The target was a calponin-homology (CH) domain-containing protein from Euteleostomi.

Target sequence: MIYTDWANHYLAKSGCPRLIKDLTQDIADGVLLAEIIQIIANEKVEDINSCPRSQSQMIENVDACLSFLEARGVNVQGLSSEEIWNGNLKTILGLFFNLSRYKQQQQQQQQYYQSLLELQQQVTHQATGAATTSHHKTQDMQSRSSIQ

Starting minibinder sequence: SEEDEGETEEEVMARAKRQYAAQGDLFMEILRSEDLSDEELLRLVRRFHEALDRLYEESLAALERARRRQ

This is the structural model for those sequences.
């Protein structure tokens, strides 16, 4: 399934002992979904029951995940927690498409801030020592490789 | 779009955010309005991820151009 490897990449990097085997089945109780979201957002998702025992507890978990994402500008409009619990492929793909879009935008913003930091380091380096021409440089070459 | 005629880095980031949102909205609109098979859904998802990848690369290029002007 298209998002299984993508989500498992983050779960594995965070040290989560649970991985996705079947996307629609494994996210239905909202627990693993909350784990994925917490890793992506680097923030705790509140009000998750880690051991849900009923349909309503599982749906409440999914609702908490959707509310968390909506508050952070992720488009979850029209996504039903009951449909996610039921393993509805269309709804789950809509959720993961927008979650992956959110992550990609996050990565672009991080790249932007990283290049600002590298530019600031370059200015500081030039102010304390001999200036260097960086005509063949990339932004990566502006990093703190002050190997002069 | 890779157009950035005089865009600041902040303006490029804001435009990219809108472009990503527009792709997400279009995807969801198609999901709502069409009765797609599972196979058609998976192909649609792949097509939109290819579009997002292109937007990402174009945005990186626009940021680099804006940085050179500033």
């Amino acid at each position: 399934m298209i998002y299984t490897d993508w989500a498992n990449h983050y779960l594995a990097k965070s040290g989560c002992p649970r991985l996705i085997k079947d996307l629609t089945q494994d996210i239905a109780d909202g627990v693993l979904l909350a784990e994925i979201i917490q890793i992506i957002a680097n923030e705790k998702v509140e009000d998750i029951n880690s051991c849900p025992r009923s349909q309503s507890q599982m749906i409440e978990n999914v609702d908490a995940c959707l509310s968390f994402l909506e508050a952070r500008g992720v488009n979850v409009q029209g996504l039903s927690s009951e449909e996610i619990w039921n393993g509805n492929l269309k709804t789950i793909l809509g959720l993961f498409f927008n979650l992956s879009r959110y992550k990609q935008q996050q990565q672009q913003q991080q790249q932007y801030y990283q290049s600002l930091l590298e530019l600031q380091q370059q200015v500081t380096h030039q102010a304390t020592g001999a200036a260097t021409t960086s005509h063949h440089k990339t932004q990566d070459m502006q990093s703190r490789s002050s190997i002069q | 779009s890779e157009e950035d005629e005089g865009e600041t880095e902040e303006e490029v980031m804001a435009r990219a955010k809108r472009q990503y949102a527009a792709q997400g909205d279009l995807f969801m609109e198609i999901l709502r309005s069409e009765d797609l098979s599972d196979e058609e859904l998976l192909r649609l998802v792949r097509r939109f991820h290819e579009a997002l990848d292109r937007l990402y690369e174009e945005s990186l290029a626009a940021l680099e151009r804006a940085r050179r002007r500033q």

All structures and binding effects described here were predicted by a model, and none was measured in an experiment.

## Positions 42 and 45

The first variant made two replacements in the binder's second helix, L to E at position 42 and V to L at position 45. It came out behind the starting design in the prediction. L42 had rested against the target's L93, whereas glutamate found no lasting partner. L45 kept valine's contacts with the target's I2, Y3 and L93 and also reached F97. Either the lost hydrophobic contact or the extra bulk could have been responsible.

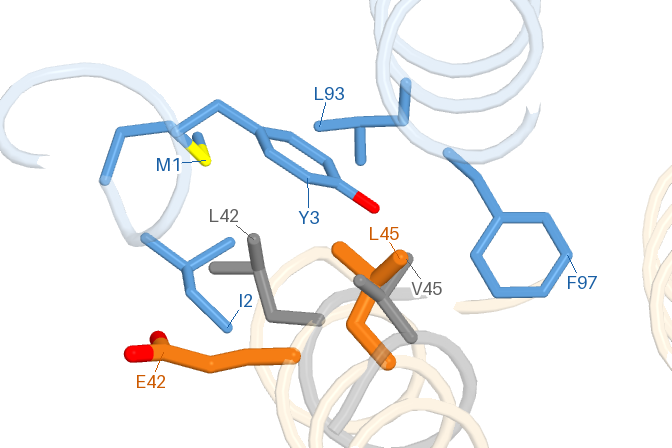
V to L at position 45 and L to E at position 42, with old side chains in gray, new ones in orange and target residues M1, I2, Y3, L93 and F97 in blue. Here and below, any dashes link polar atoms that lie close in one sampled model; only those that persist from model to model count as bonds in the text.

## Positions 17 and 45

Next came K to S at position 17, in the first helix, and V to D at position 45. Predicted binding was greatly reduced. S17 formed a hydrogen bond to the target's Q105, and D45 formed one to Y3 but lost I2 and L93. Burying a charge among hydrophobic side chains is costly, which made aspartate the likelier culprit, though it was not tested alone.

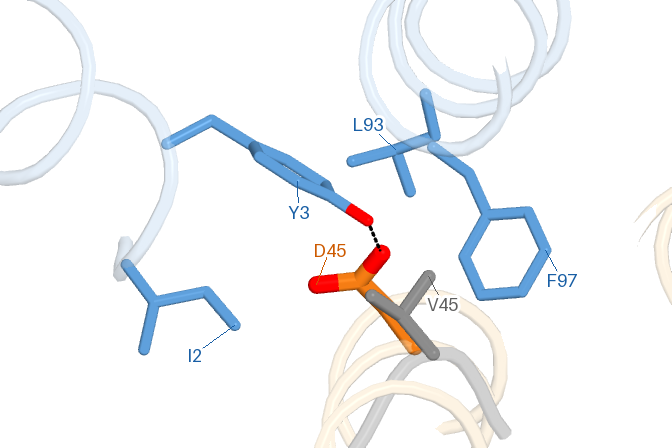
V to D at position 45, beside target residues I2, Y3, L93 and F97.

## Positions 53 and 67

This variant combined D to N at position 53 with R to H at position 67, both in the second helix. It was superior by the score and became the working design. D53 had only grazed the target's Q104, while asparagine hydrogen-bonded to it. R67 had lacked a regular partner, while histidine hydrogen-bonded to the target's S115 and lay against L119. Both new attachments plausibly helped.

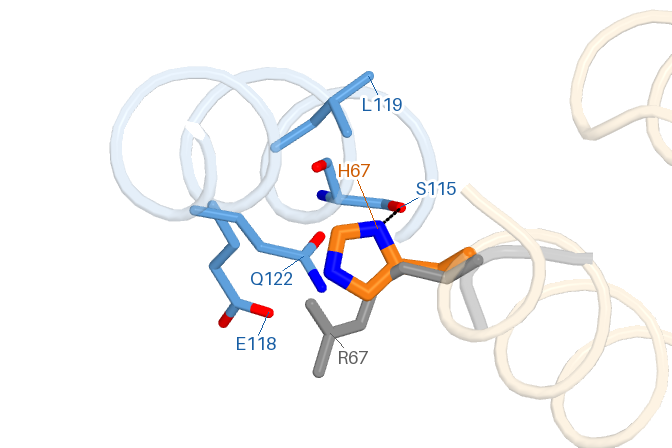
R to H at position 67, with the old binder overlaid on the new pose, near target residues S115, E118, L119 and Q122.

## Leucine at position 13

With M to L at position 13, the variant fell behind the working design in the prediction. Methionine had stretched from the first helix across the target's Q108, Q109 and Y112, but leucine touched only Y112. The surface seemed to suit a long, flexible side chain better than a branched one of similar hydrophobicity.

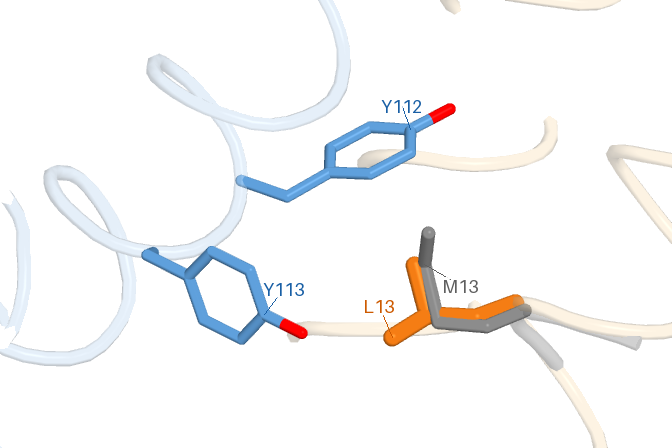
M to L at position 13, with the old binder overlaid on the new pose, near target residues Y112 and Y113.

## Positions 34 and 52

E to D at position 34, in the loop, accompanied L to V at position 52, in the second helix. Predicted binding was reduced. Either acid at 34 merely brushed the target's K90. At 52, the shorter valine kept the target's F97 but no longer reached R101, suggesting that length mattered there.

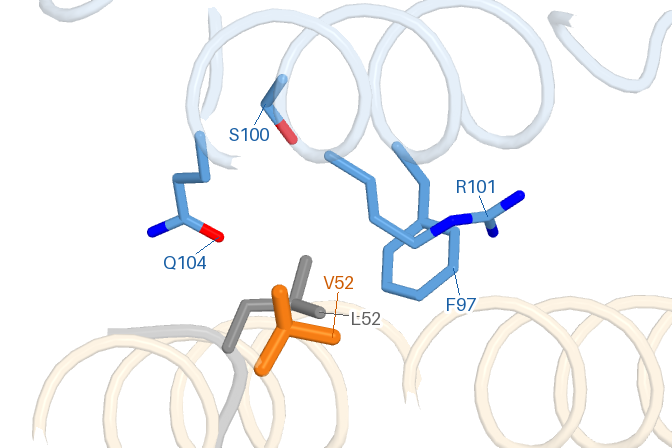
L to V at position 52, among target residues F97, S100, R101 and Q104.

## Tyrosine at position 38

The replacement of D to Y at position 38 was far inferior by the score. Like aspartate, tyrosine lay against the target's L89, so the ring added no partner. Meanwhile, the binder's L42 and H49 lost the target's M1 and I2, respectively. A bulky group early in the second helix may have disturbed how that helix sat.

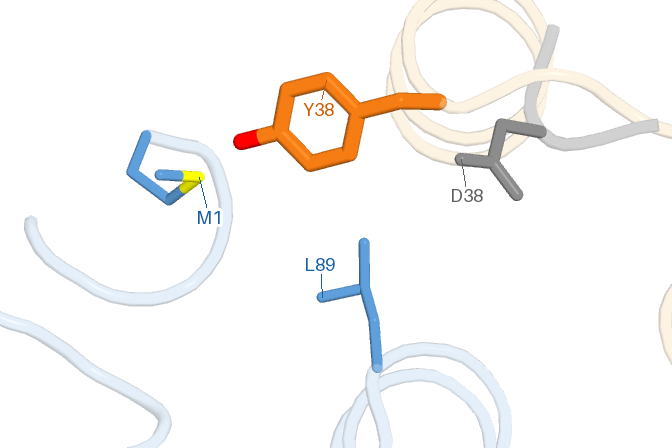
D to Y at position 38, beside target residues M1 and L89.

## Positions 9 and 52

Pairing E to M at position 9, in the first helix, with L to E at position 52 left predicted binding essentially unchanged, and neither was kept. Methionine exchanged glutamate's contact with the target's Y112 and hydrogen bond to S115 for packing against S115 and L116. E52 preserved the contacts with the target's F97 and R101 and added a salt bridge to R101, but the binder's H67 lost its bond to S115. Gains and losses may have cancelled.

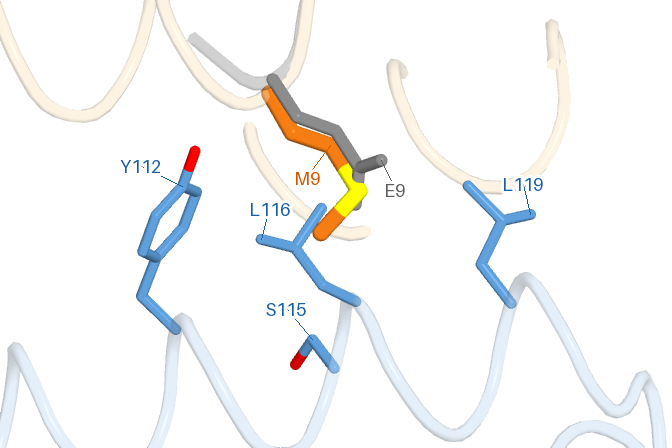
E to M at position 9, with the old binder overlaid on the new pose, near target residues Y112, S115, L116 and L119.

## Leucine at position 45

V to L at position 45 returned, this time alone, and came out far behind in the prediction. Leucine added the target's I2 and F97 to valine's Y3 and L93. However, the binder's D38 lost the target's L89, L42 lost M1, and E9 lost its bond to S115. The larger side chain may have wedged the partners into a poorer fit, even while touching more of the target itself.

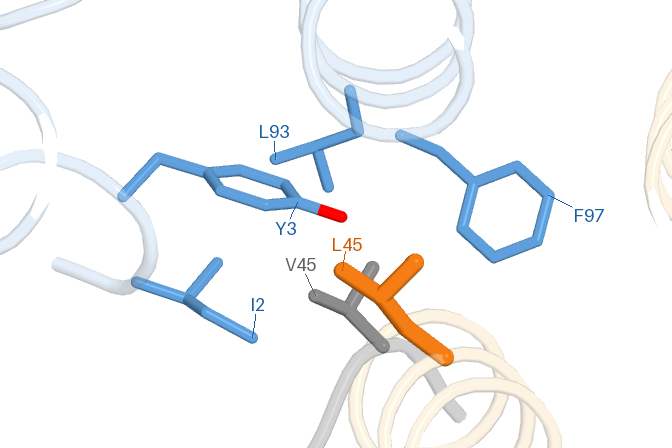
V to L at position 45, among target residues I2, Y3, L93 and F97.

## Positions 9 and 38

E to R at position 9 and D to K at position 38 turned two acids into bases. The variant was inferior by the score. R9 retained the target's Y112 and the hydrogen bond to S115, and K38 still met L89. The binder's H67 slipped off the target's L119, but contacts offered little other explanation. The shift in charge may have contributed.

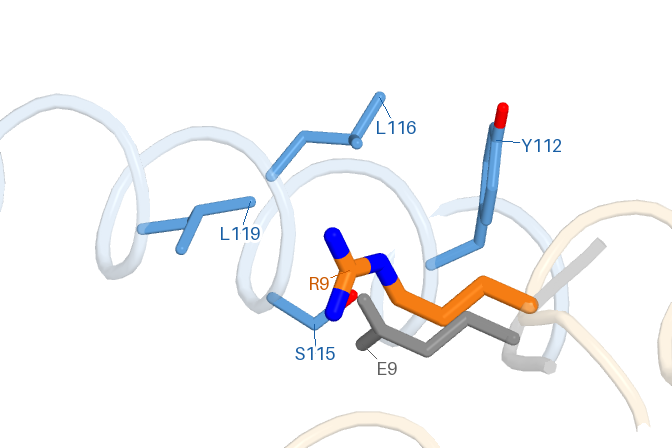
E to R at position 9, near target residues Y112, S115, L116 and L119.

## Positions 46 and 63

After R to N at position 46 and L to A at position 63, both in the second helix, predicted binding dropped sharply. Position 46 skimmed the target's I2 either way. L63 had nestled against the target's Q111 and Y112, which alanine was too short to hold, and the binder's H67 also lost its bond to S115. Removing the leucine was the more probable cause.

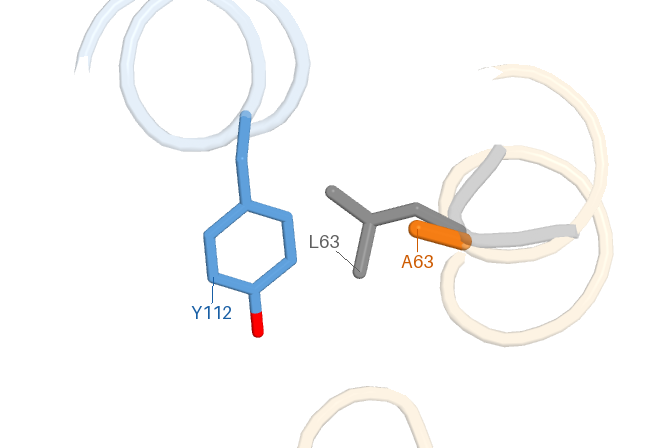
L to A at position 63, with the old binder overlaid on the new pose, beside target residue Y112.

## Positions 27 and 60

F to Y at position 27, in the first helix, and L to E at position 60, in the second, together came out behind in the prediction. Y27 stayed on the target's F97 and added G94. E60 hydrogen-bonded to the target's Q108 and Q111, while the binder's L63 lost Y112. Both replacements brought polar groups into the interface, and the new bonds may not have repaid the cost of shedding water.

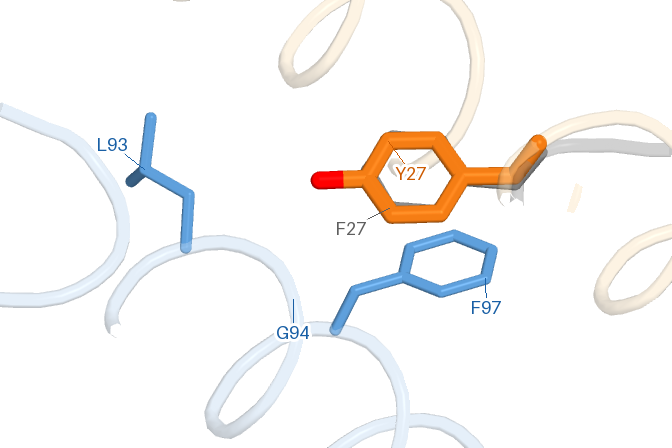
F to Y at position 27, near target residues L93, G94 and F97.

## Threonine at position 67

Predicted binding was reduced by H to T at position 67. Histidine had hydrogen-bonded to the target's S115 and covered L119, whereas threonine scarcely reached S115. This isolated change supported a role for histidine, whose ring offered both a polar nitrogen and a flat packing surface.

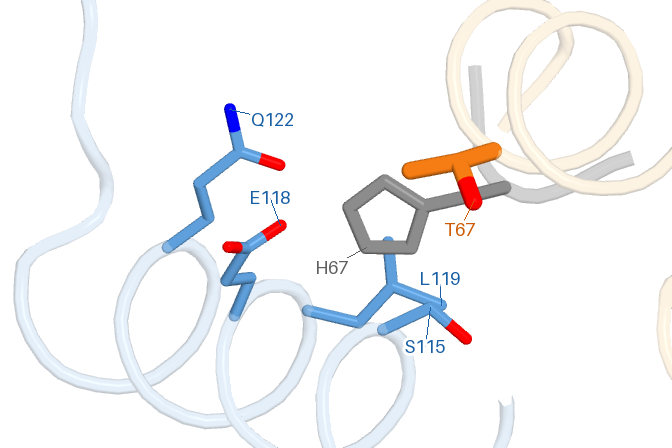
H to T at position 67, near target residues S115, E118, L119 and Q122.

## Leucine at position 56

Y to L at position 56, in the second helix, was about level by the score and was not adopted. Tyrosine had lain on the target's Q107 and Q108, while leucine met Q104 instead, and the binder's S59 gained a hydrogen bond to Q108. An aromatic ring seemed dispensable against these glutamines.

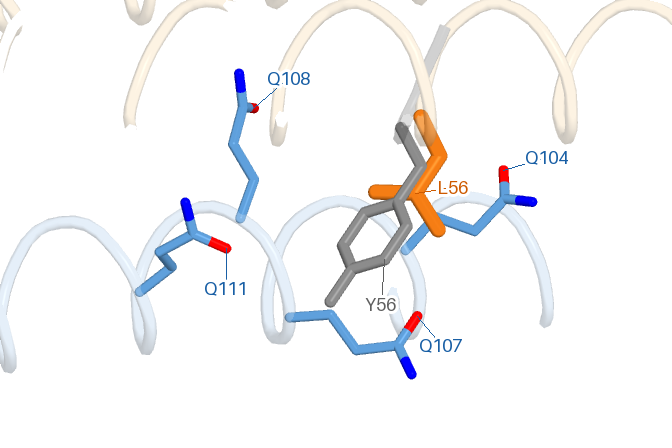
Y to L at position 56, among target residues Q104, Q107, Q108 and Q111.

## Valine at position 9

The variant with E to V at position 9 was markedly inferior by the score. Valine kept the target's Y112 but could not hydrogen-bond to S115, and the binder's H67 lost its own bond to that serine. Short and poorly suited to helices, valine may have lacked the reach to engage S115 in any way.

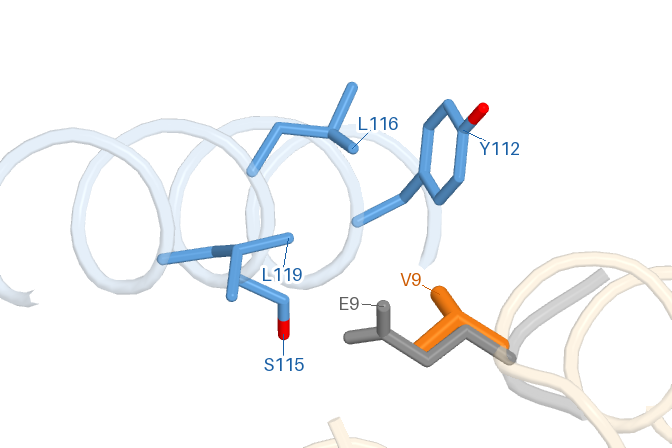
E to V at position 9, near target residues Y112, S115, L116 and L119.

## Positions 52 and 56

L to Q at position 52 came with Y to N at position 56. Predicted binding improved, and this became the working design. Q52 kept leucine's packing on the target's F97 and R101 and added a hydrogen bond to R101. N56 hydrogen-bonded to the target's Q108 and Q111, and the binder's Y20 gained a bond to Q104, although E9 lost its hold on Y112 and S115. Amides can both donate and accept hydrogen bonds, which probably suited this glutamine-rich surface, but the credit belonged to the pair.

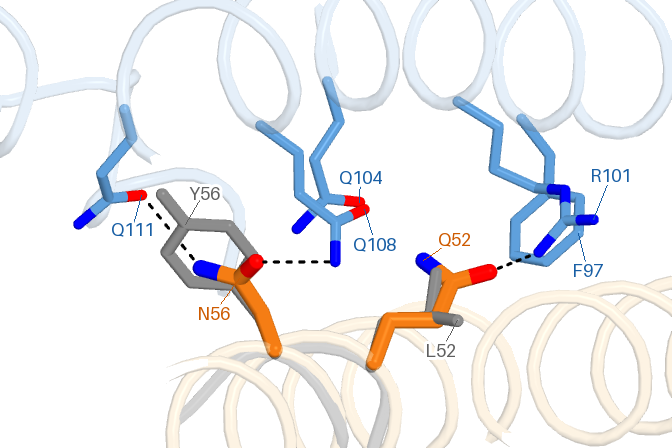
Y to N at position 56 and L to Q at position 52, with the old binder overlaid on the new pose, near target residues F97, R101, Q104, Q108 and Q111.

## Methionine at position 9

E to M at position 9 was now tried alone. It came out ahead in the prediction and was carried forward. Glutamate had been left just grazing the target's Y112 and L116, whereas methionine settled against Y112 and S115. The binder's E10 also engaged Y112 and M13 regained Q108, though H49 lost Y3. Unlike in the earlier methionine variant, there was no bond from E9 to give up, which may explain the difference.

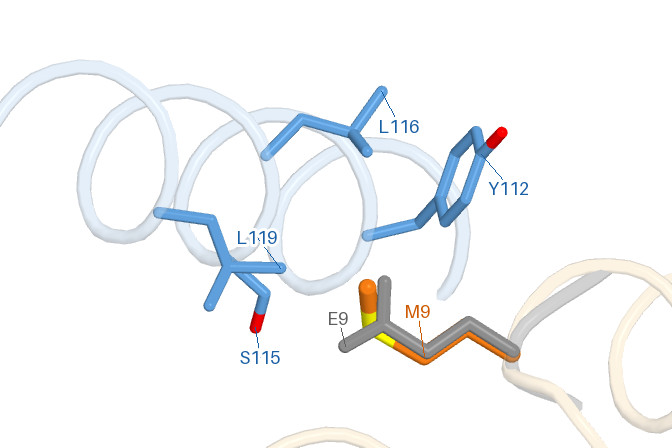
E to M at position 9, with the old binder overlaid on the new pose, near target residues Y112, S115, L116 and L119.

## Tyrosine at position 52

With Q to Y at position 52, predicted binding was greatly reduced. In the working design, glutamine had come to hydrogen-bond to the target's S100 while lying against R101 and Q104. Tyrosine kept that packing but lost the bond, and the binder's Y20 lost both R101 and Q104. The new ring probably crowded Y20 out.

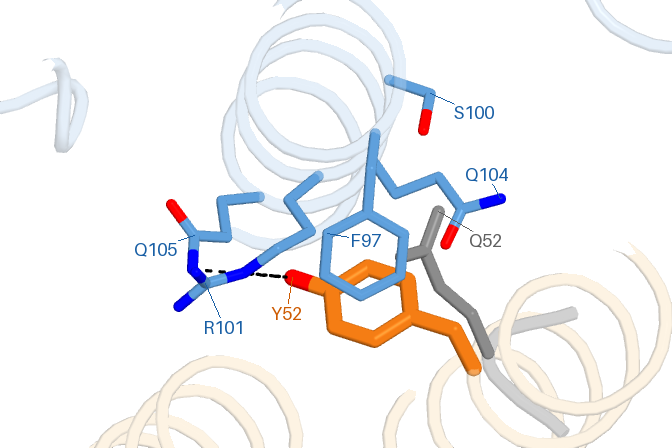
Q to Y at position 52, among target residues F97, S100, R101, Q104 and Q105.

## Positions 38 and 41

D to W at position 38 and L to M at position 41, both in the second helix, put the variant far behind in the prediction. W38 added the target's M1 and I2 to L89, and M41 added L89 and L93 to K90. But the binder shifted on the target, pulling its M9 off S115 and E10 off Y112. As with tyrosine at 38, added bulk may have cost more elsewhere than it gained locally.

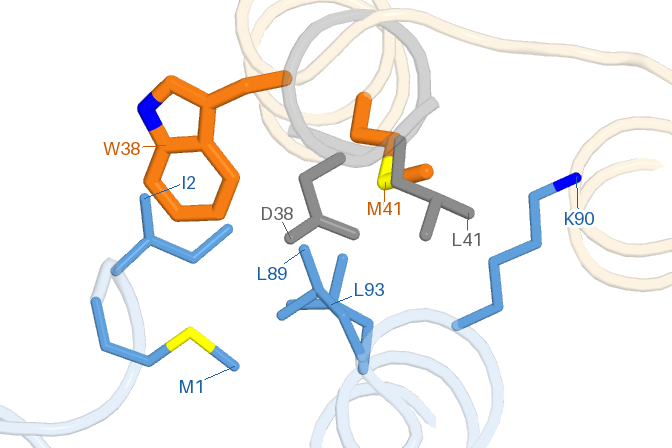
L to M at position 41 and D to W at position 38, near target residues M1, I2, L89, K90 and L93.

## The final design and the target's preferences

The best design carried M9, Q52, N53, N56 and H67 as its replacements. It was far superior to the start by the score, and its interface was predicted with confidence.

Final sequence: SEEDEGETMEEVMARAKRQYAAQGDLFMEILRSEDLSDEELLRLVRRFHEAQNRLNEESLAALERAHRRQ

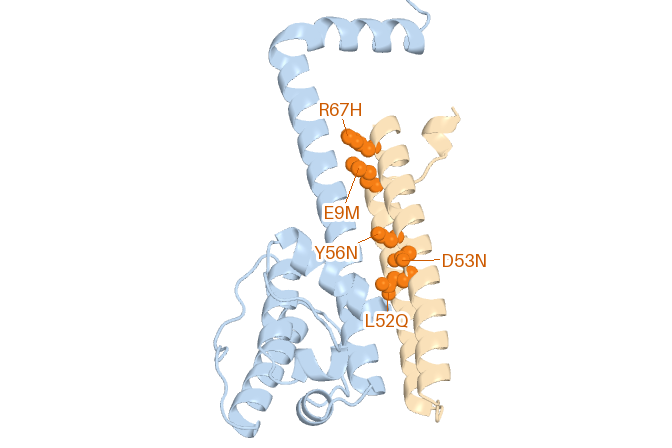
The final complex, with the target in pale blue, the binder in pale orange and the side chains that differ from the start as orange spheres.

The predictions favored a close, uncrowded fit on the target's hydrophobic patch around Y3, L89, L93 and F97. Binder position 45 did best as a small valine, with F27, L41 and L42 retained around it and aspartate at 38. Variants with added bulk at 38 or 45, or an acid at 42 or 45, fared worse.

Along the target's polar stretch from S100 to Q111, the predictions favored neutral amides, with Q52, N53 and N56 hydrogen-bonding alongside the binder's Y20, although each was introduced as part of a pair. Position 52 appeared to need reach without a bulky ring.

Around the target's Q108 to L119, they favored long, flexible methionines at binder positions 9 and 13 and histidine at 67, with leucines retained at 60 and 63. Shorter side chains at 9, 13, 63 and 67 were the ones to avoid. Across the interface, an extra contact was a poor guide to predicted binding when it came at the expense of the binder's other attachments.